The target was the PTS system fructose-specific EIIABC component, a bacterial protein.

Target sequence: MKLSDFVIRDSIIVDMQATTKEAAIREMVQGLNASGYLPDSEVESVIRAILGREELGSTGIGMGVAVPHTRHATLTRLIGTVALSRRGVDFAALDGDPVNIFFLLVSPQNQPGDHLRALENISRHLKDERFVSFLRQADDKAQVVQVLEDADQNTL

Starting minibinder: SRSRRRRRARRRFLAFLILLLSRELDEFEEEISSNDDDDDDEDREIFPPFLEVILSIFFEIVND

All structures here were modeled, and the effects on binding are estimates that no experiment has tested.

The first candidate made two swaps in the binder's first helix, glutamate 24 to glutamine and leucine 25 to alanine. Glu24 had formed a salt bridge with target Arg53, hydrogen-bonded to His69 and packed against His69 and Leu119, while Leu25 only grazed target Leu116. Predicted binding was much weaker than for the starting design, which remained the baseline. No reliable bound arrangement emerged. Glutamine has glutamate's shape without its charge, so losing the salt bridge was a plausible cause, though the alanine could have contributed.

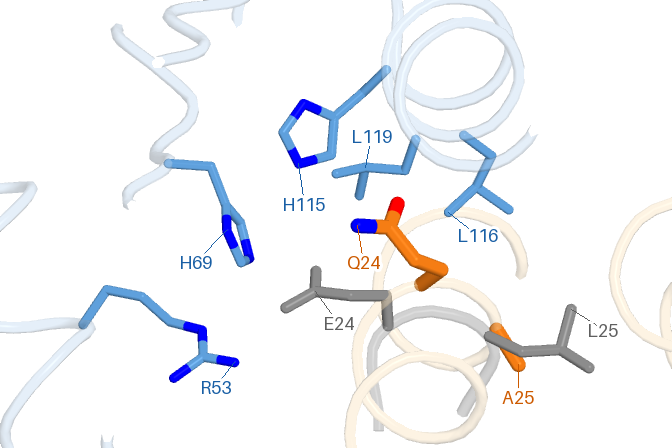
Glutamate 24 to glutamine and leucine 25 to alanine, overlaid on the baseline pose near target Arg53, His69 and Leu116, with old side chains gray, new ones orange and target residues blue. The close-ups each come from a single predicted structure, whose polar contacts are dashed; the description keeps to bonds found in a majority of the models.

Next, binder phenylalanines 13 and 28 each became tyrosine. Phe13 had rested on a largely nonpolar target patch of Ile61, Gly62, Met63, Val65 and Leu126, and Phe28 on Pro112, Gly113 and Leu116. The pair was computed to be highly unfavorable, and the binder could not be placed with confidence. Tyrosine's hydroxyl needs both room and a hydrogen-bond partner, which either patch may have lacked.

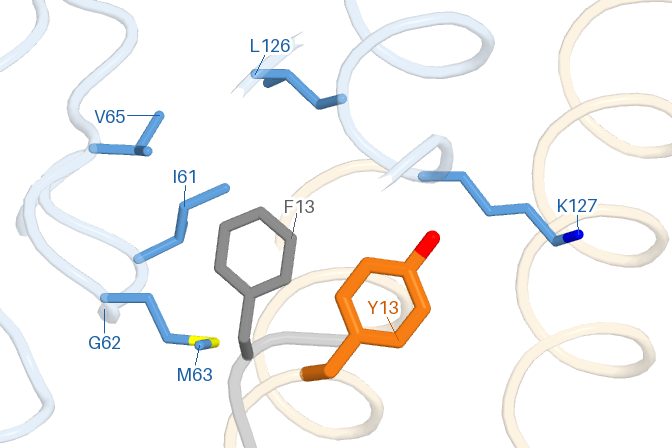
Phenylalanine 13 to tyrosine, overlaid on the baseline pose among target Ile61, Met63, Val65 and Leu126.

The third candidate changed leucine 17 to isoleucine and, in the second helix, serine 56 to arginine. Leu17 had lain against target Ile61 and Ser123, and Ser56 had brushed target Lys127. It ranked far worse. Ile17 kept only Ile61, and Arg56 still hardly met Lys127. Binder Leu20 traded target Thr59 and His69 for Val67, and binder Glu42 lost its backbone hydrogen bond to Arg117. Isoleucine branches close to the backbone, which may have disturbed the fit.

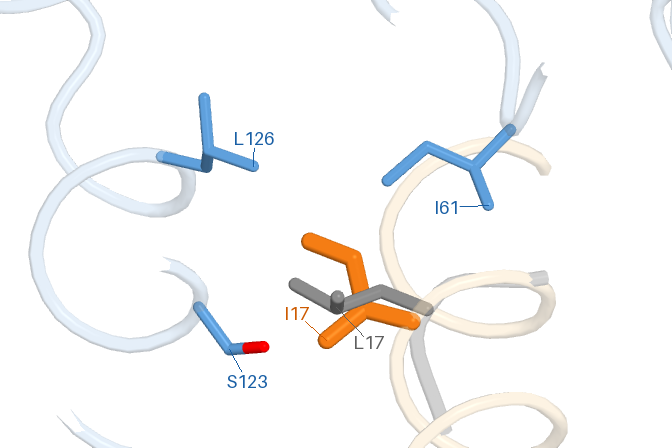
Leucine 17 to isoleucine, with target Ile61, Ser123 and Leu126.

Leucine 21 to phenylalanine was paired with valine 53 to serine. These binder residues had packed on target Ser123 and Glu120, respectively. Predicted binding was sharply reduced, and the complex was too uncertain to interpret. The ring may have crowded the target helix, or the small serine may have given up useful packing.

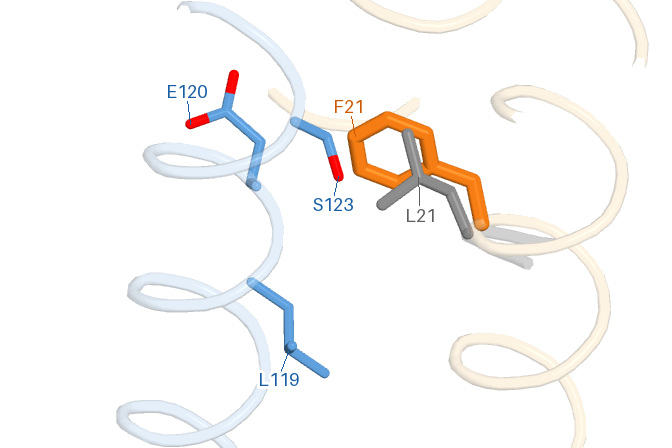
Leucine 21 to phenylalanine, beside target Leu119, Glu120 and Ser123.

The fifth candidate swapped serine 56 to alanine and glutamate 60 to asparagine. Both faced target Lys127: the serine touched it lightly, and the glutamate packed against it and formed a salt bridge. The combination was predicted to be severely damaging, leaving no dependable model of the complex. Removing the negative charge opposite the lysine seemed the likelier cause.

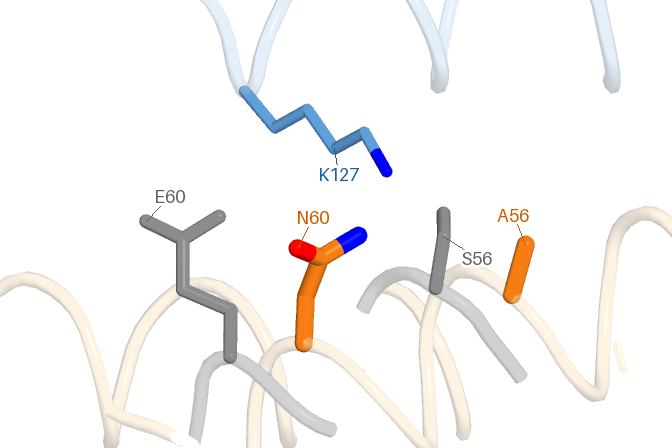
Glutamate 60 to asparagine and serine 56 to alanine, with target Lys127.

Arginine 23 to proline came with valine 53 to threonine. Binder Arg23 had packed on target Leu56 and hydrogen-bonded to its backbone, despite lying near the like-charged target Arg53. Binder Val53 had contacted Glu120. This candidate ranked far below the baseline and found no convincing placement. Proline cannot donate the backbone hydrogen bond that a helix needs, so it was the stronger suspect.

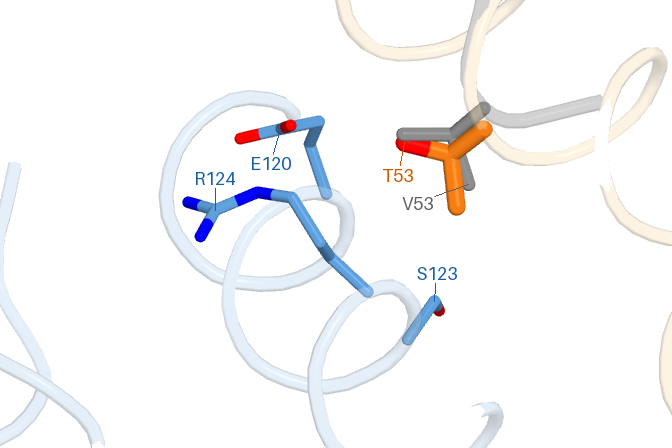
Valine 53 to threonine, superimposed on the baseline pose near target Glu120, Ser123 and Arg124.

Phenylalanine 13 to tyrosine returned, now with isoleucine 46 to phenylalanine. Phe13 had covered the target patch around Ile61, and Ile46, in the second helix, had leaned on target Leu116 and Arg117. Predicted binding was much weaker, again without a trustworthy bound structure. The shared tyrosine suggested that this patch disfavored a hydroxyl, although that swap was never tested alone.

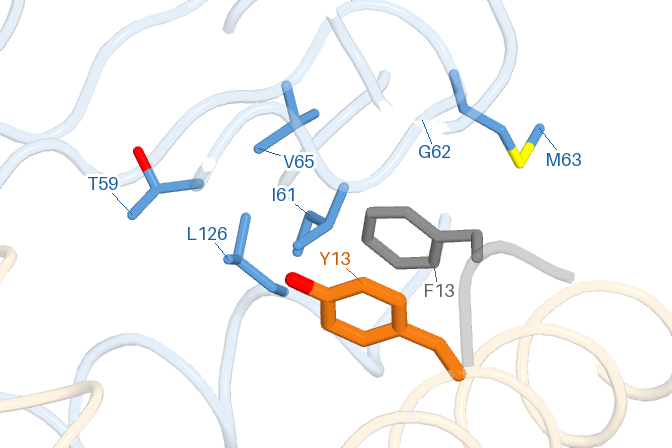
Phenylalanine 13 to tyrosine, placed on the baseline pose with target Thr59, Ile61, Met63, Val65 and Leu126.

The eighth candidate changed arginine 12 to lysine and phenylalanine 16 to tyrosine. Arg12 had skimmed target Ile61 and Asp95, while Phe16 packed on Ile61 and Leu94. Predicted binding was essentially unchanged, and the baseline stayed. Tyr16 kept the same packing, and Lys12 only grazed Ile61. Position 16 probably lay near enough to solvent to accommodate a hydroxyl.

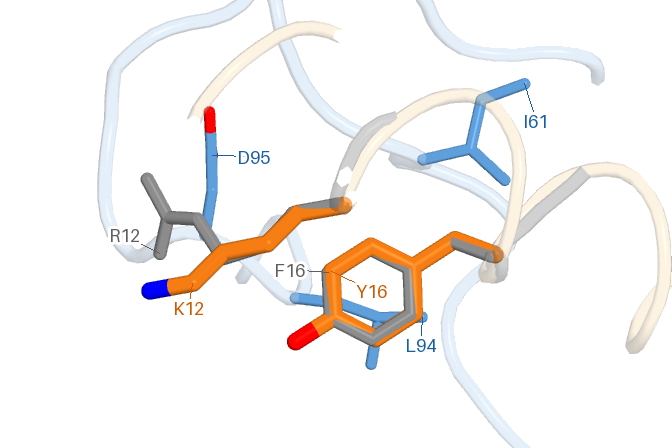
Phenylalanine 16 to tyrosine and arginine 12 to lysine, near target Ile61, Leu94 and Asp95.

Arginine 23 and phenylalanine 28 were then each swapped to tryptophan. The arginine had engaged target Leu56, and the phenylalanine had covered Pro112, Gly113 and Leu116. The result was computed to be unfavorable. Trp23 packed on target Arg53 and Leu56 but lacked the backbone hydrogen bond, Trp28 lost Gly113, and binder Arg6 lost its salt bridge to Glu129. The larger rings apparently fitted less well, even with the nearby like charge removed.

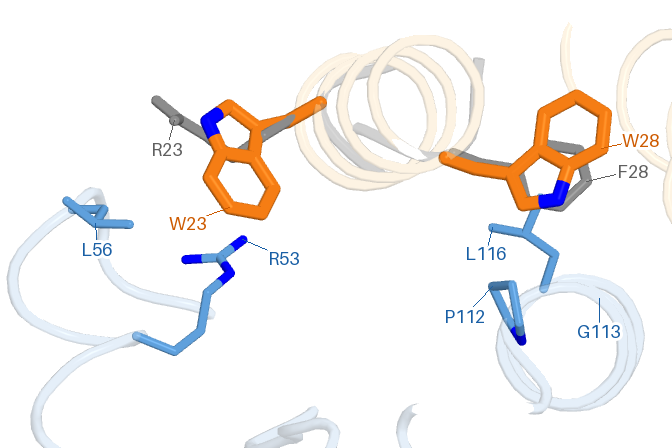
Phenylalanine 28 and arginine 23 to tryptophan, with target Arg53, Leu56, Pro112, Gly113 and Leu116.

The tenth candidate shortened two side chains in the second helix, phenylalanine 50 to alanine and glutamate 60 to aspartate. Phe50 had packed on target Leu116 and Glu120, and Glu60 had paired with Lys127. It ranked much worse, with the binder's position left uncertain. Aspartate kept the charge but may have lacked the reach, and the removed ring could also have mattered in this setting.

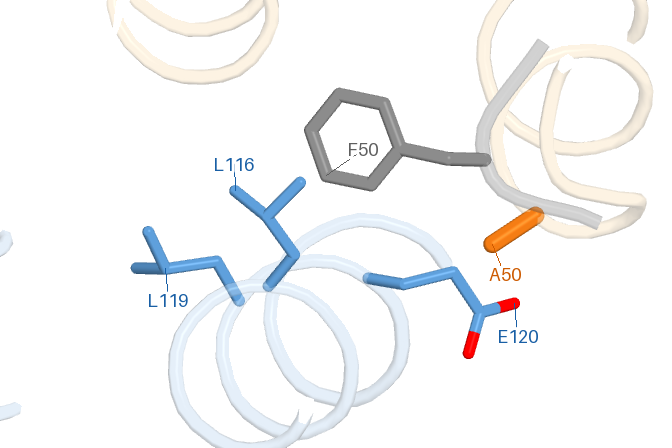
Phenylalanine 50 to alanine, overlaid on the baseline pose beside target Leu116, Leu119 and Glu120.

Leucine 20 to histidine was combined with glutamate 31 to tryptophan. Leu20 had sat against target Thr59, Ile61 and His69, while Glu31 formed a salt bridge with Arg71 and touched Pro112. Predicted binding was reduced. Trp31 spread across target Arg71, Gln109, Gln111, Pro112 and His115 and hydrogen-bonded to the Gln109 backbone. His20, however, kept only Ile61, and binder Phe13 and Leu17 lost Val65 and Ile61, respectively. The added surface apparently did not repay the lost salt bridge and central packing.

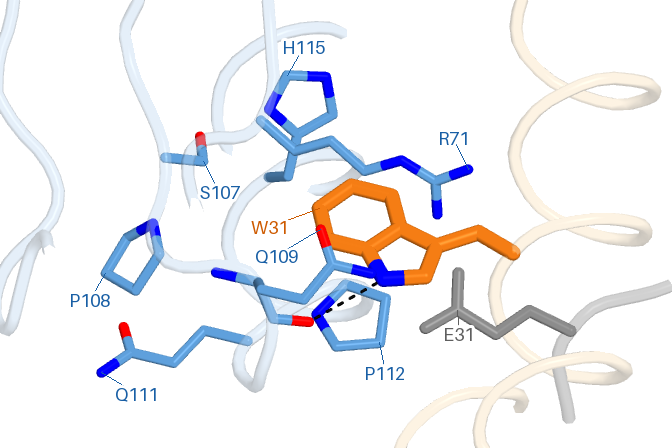
Glutamate 31 to tryptophan, among target Arg71, Gln109, Gln111, Pro112 and His115.

The next swaps were glutamate 24 to threonine and phenylalanine 28 to tyrosine. Glu24 had linked target Arg53 and His69, and Phe28 had lain over Pro112, Gly113 and Leu116. Together they were predicted to be very damaging, and no credible complex resulted. Each position had already been changed in an unfavorable pair, so either the lost charge or the added hydroxyl could have been responsible.

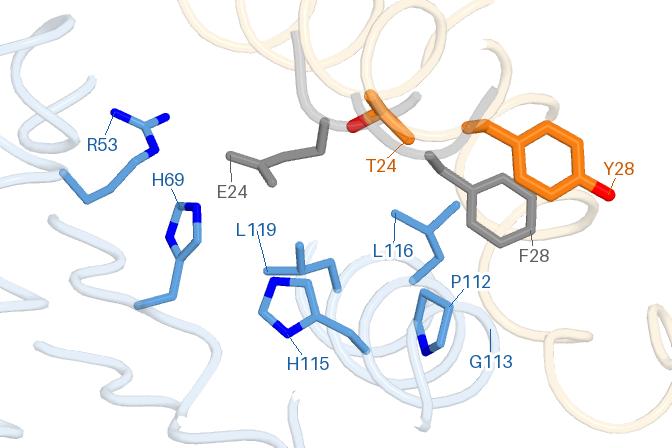
Glutamate 24 to threonine and phenylalanine 28 to tyrosine, superimposed on the baseline pose with target Arg53, His69, Pro112 and Leu116.

Another candidate changed leucine 14 to asparagine and leucine 20 to isoleucine. Leu14 had barely reached target Lys127, whereas Leu20 packed on Thr59, Ile61 and His69. Predicted binding was far weaker. Asn14 made no lasting contact, Ile20 lost His69, and binder Glu60 no longer packed on Lys127, although new hydrogen bonds to target His115 and Lys127 appeared. Both new residues favor helices less than leucine does, which may have compounded the poorer fit.

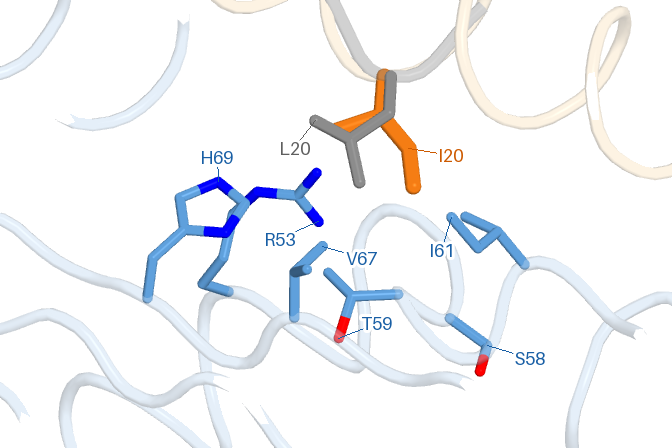
Leucine 20 to isoleucine, near target Thr59, Ile61, Val67 and His69.

Phenylalanine 16 to histidine accompanied glutamate 42 to lysine. Phe16 had packed on target Ile61 and Leu94, and Glu42 had made a backbone hydrogen bond to Arg117. The swaps were predicted to be tolerated, without gain, and were not kept. His16 preserved the packing and added a hydrogen bond to the Ile61 backbone. Lys42 retained its bond, as expected for a contact that did not use the side chain.

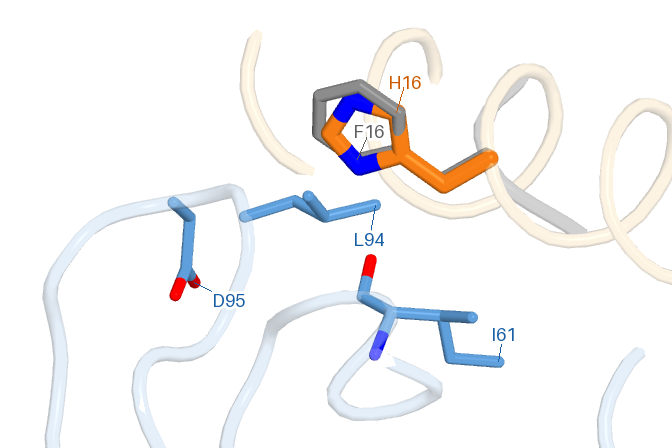
Phenylalanine 16 to histidine, with target Ile61, Leu94 and Asp95.

The fifteenth candidate swapped phenylalanine 16 to asparagine and valine 53 to threonine. The old residues had packed on target Ile61 and Leu94, and on Glu120, respectively. Predicted binding was improved, and this became the baseline. Asn16 held its packing and hydrogen-bonded to the Ile61 backbone, while Thr53 hydrogen-bonded to Glu120 and also packed on Arg124. Binder Arg12 gained contacts with Asp95 and the Leu94 backbone, and Ser56 a hydrogen bond to Lys127. Compact polar side chains probably suited these sites, though neither swap could be credited alone. Since histidine had bonded to Ile61 without benefit, that bond seemed an insufficient explanation.

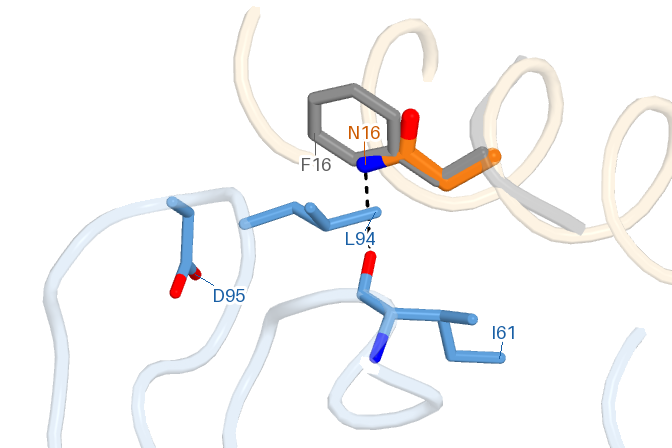
Phenylalanine 16 to asparagine, beside target Ile61, Leu94 and Asp95.

With Asn16 and Thr53 in place, leucine 17 to phenylalanine was tried with arginine 23 to histidine. Leu17 had touched target Ile61 and Ser123, and Arg23 had bonded to the Leu56 backbone. This candidate ranked worse. Phe17 reached target Leu126 as binder Phe13 lost it, binder Leu20 slipped off His69, and His23 only grazed target Arg53 and Leu56. The new ring may have displaced its neighbors, while histidine seemed too short to replace arginine's hydrogen bond.

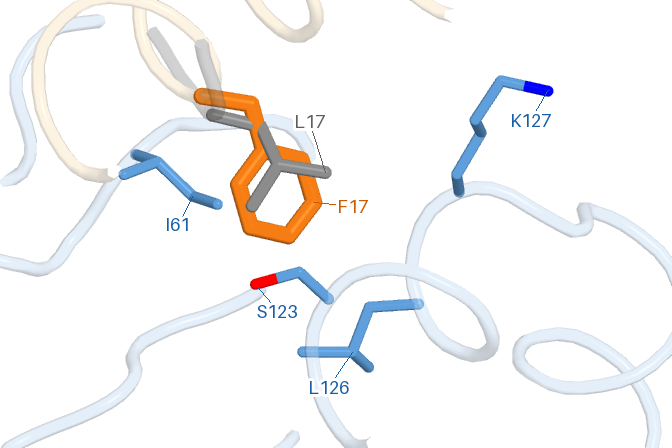
Leucine 17 to phenylalanine, with target Ile61, Ser123, Leu126 and Lys127.

Glutamate 27 to aspartate and proline 49 to serine came next. Glu27 had no persistent target contact, and Pro49 just brushed target Glu120. Predicted binding was about the same, so the baseline stood. The new residues were similarly uninvolved, which probably explained the tolerance. Elsewhere, binder Leu21 gained Leu119, and Arg12 lost Leu94 and Asp95.

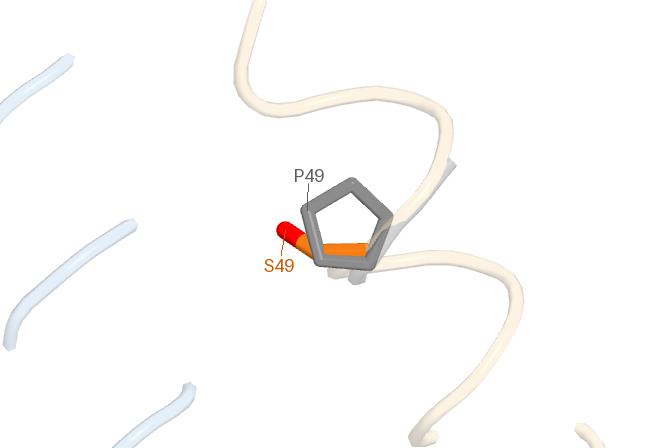
Proline 49 to serine, with no target residue near enough to show.

Leucine 20 to phenylalanine was then paired with phenylalanine 50 to alanine. In this baseline, Leu20 had packed on target Thr59 and His69, and Phe50 on Leu116 and Glu120. The pair was predicted to be advantageous and was kept. Phe20 contacted Thr59, Ile61, Val67 and His69, while Ala50 scarcely touched Glu120. Binder Leu17 gained Leu126 and Lys127, and Leu21 moved from Ser123 to Glu120. The ring at position 20 plausibly filled its site better, though the swaps were not separated. Phe50 was dispensable here, which cast suspicion back on aspartate 60 in the tenth candidate.

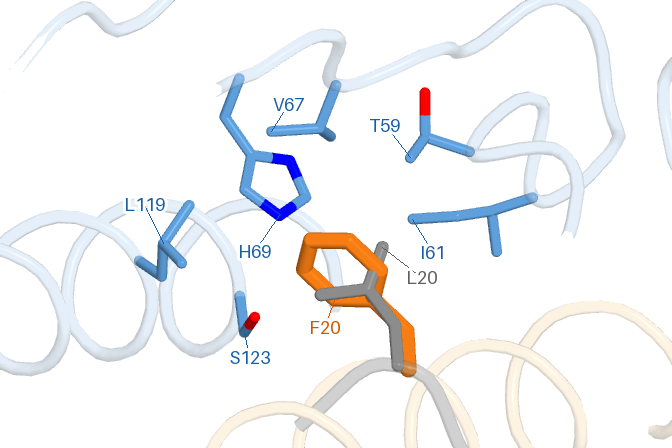
Leucine 20 to phenylalanine, among target Thr59, Ile61, Val67 and His69.

That candidate was the best overall. It carried Asn16, Phe20, Ala50 and Thr53, ranked better than the start and had a confidently predicted interface.

Final sequence: SRSRRRRRARRRFLANLILFLSRELDEFEEEISSNDDDDDDEDREIFPPALETILSIFFEIVND

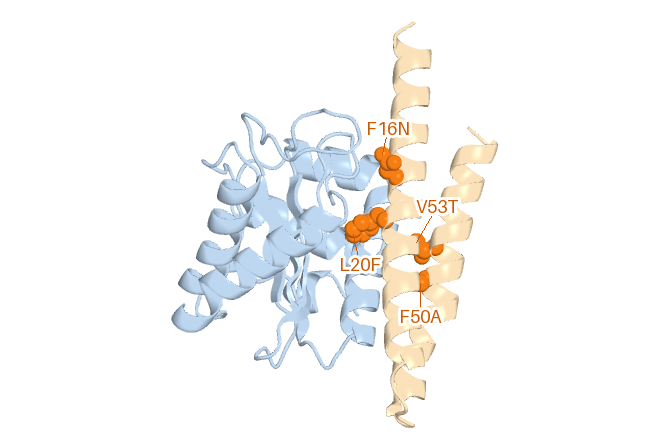
The final complex, with the target pale blue, the binder pale orange and the changed side chains as orange spheres.

Taken together, the predictions favored a nonpolar stripe along the binder's first helix: Phe13, Leu17 and Phe20 around target Ile61, Leu21 against the target helix, and Phe28 over Pro112, Gly113 and Leu116. Charged residues bordered it, with binder Glu24, Glu31 and Glu60 opposite target Arg53, Arg71 and Lys127, and binder Arg23 reaching the Leu56 backbone. Small hydrogen-bonding side chains at binder positions 16 and 53 were favored together, while positions 12, 27, 42 and 49 accepted the swaps tried.

Because every candidate carried two swaps, the cautions remained inferences. The predictions argued against neutralizing or shortening those glutamates, placing tyrosine at 13 or 28, isoleucine at 17 or 20, or proline at 23. Extra bulk was favored only at position 20, alongside a smaller residue at 50.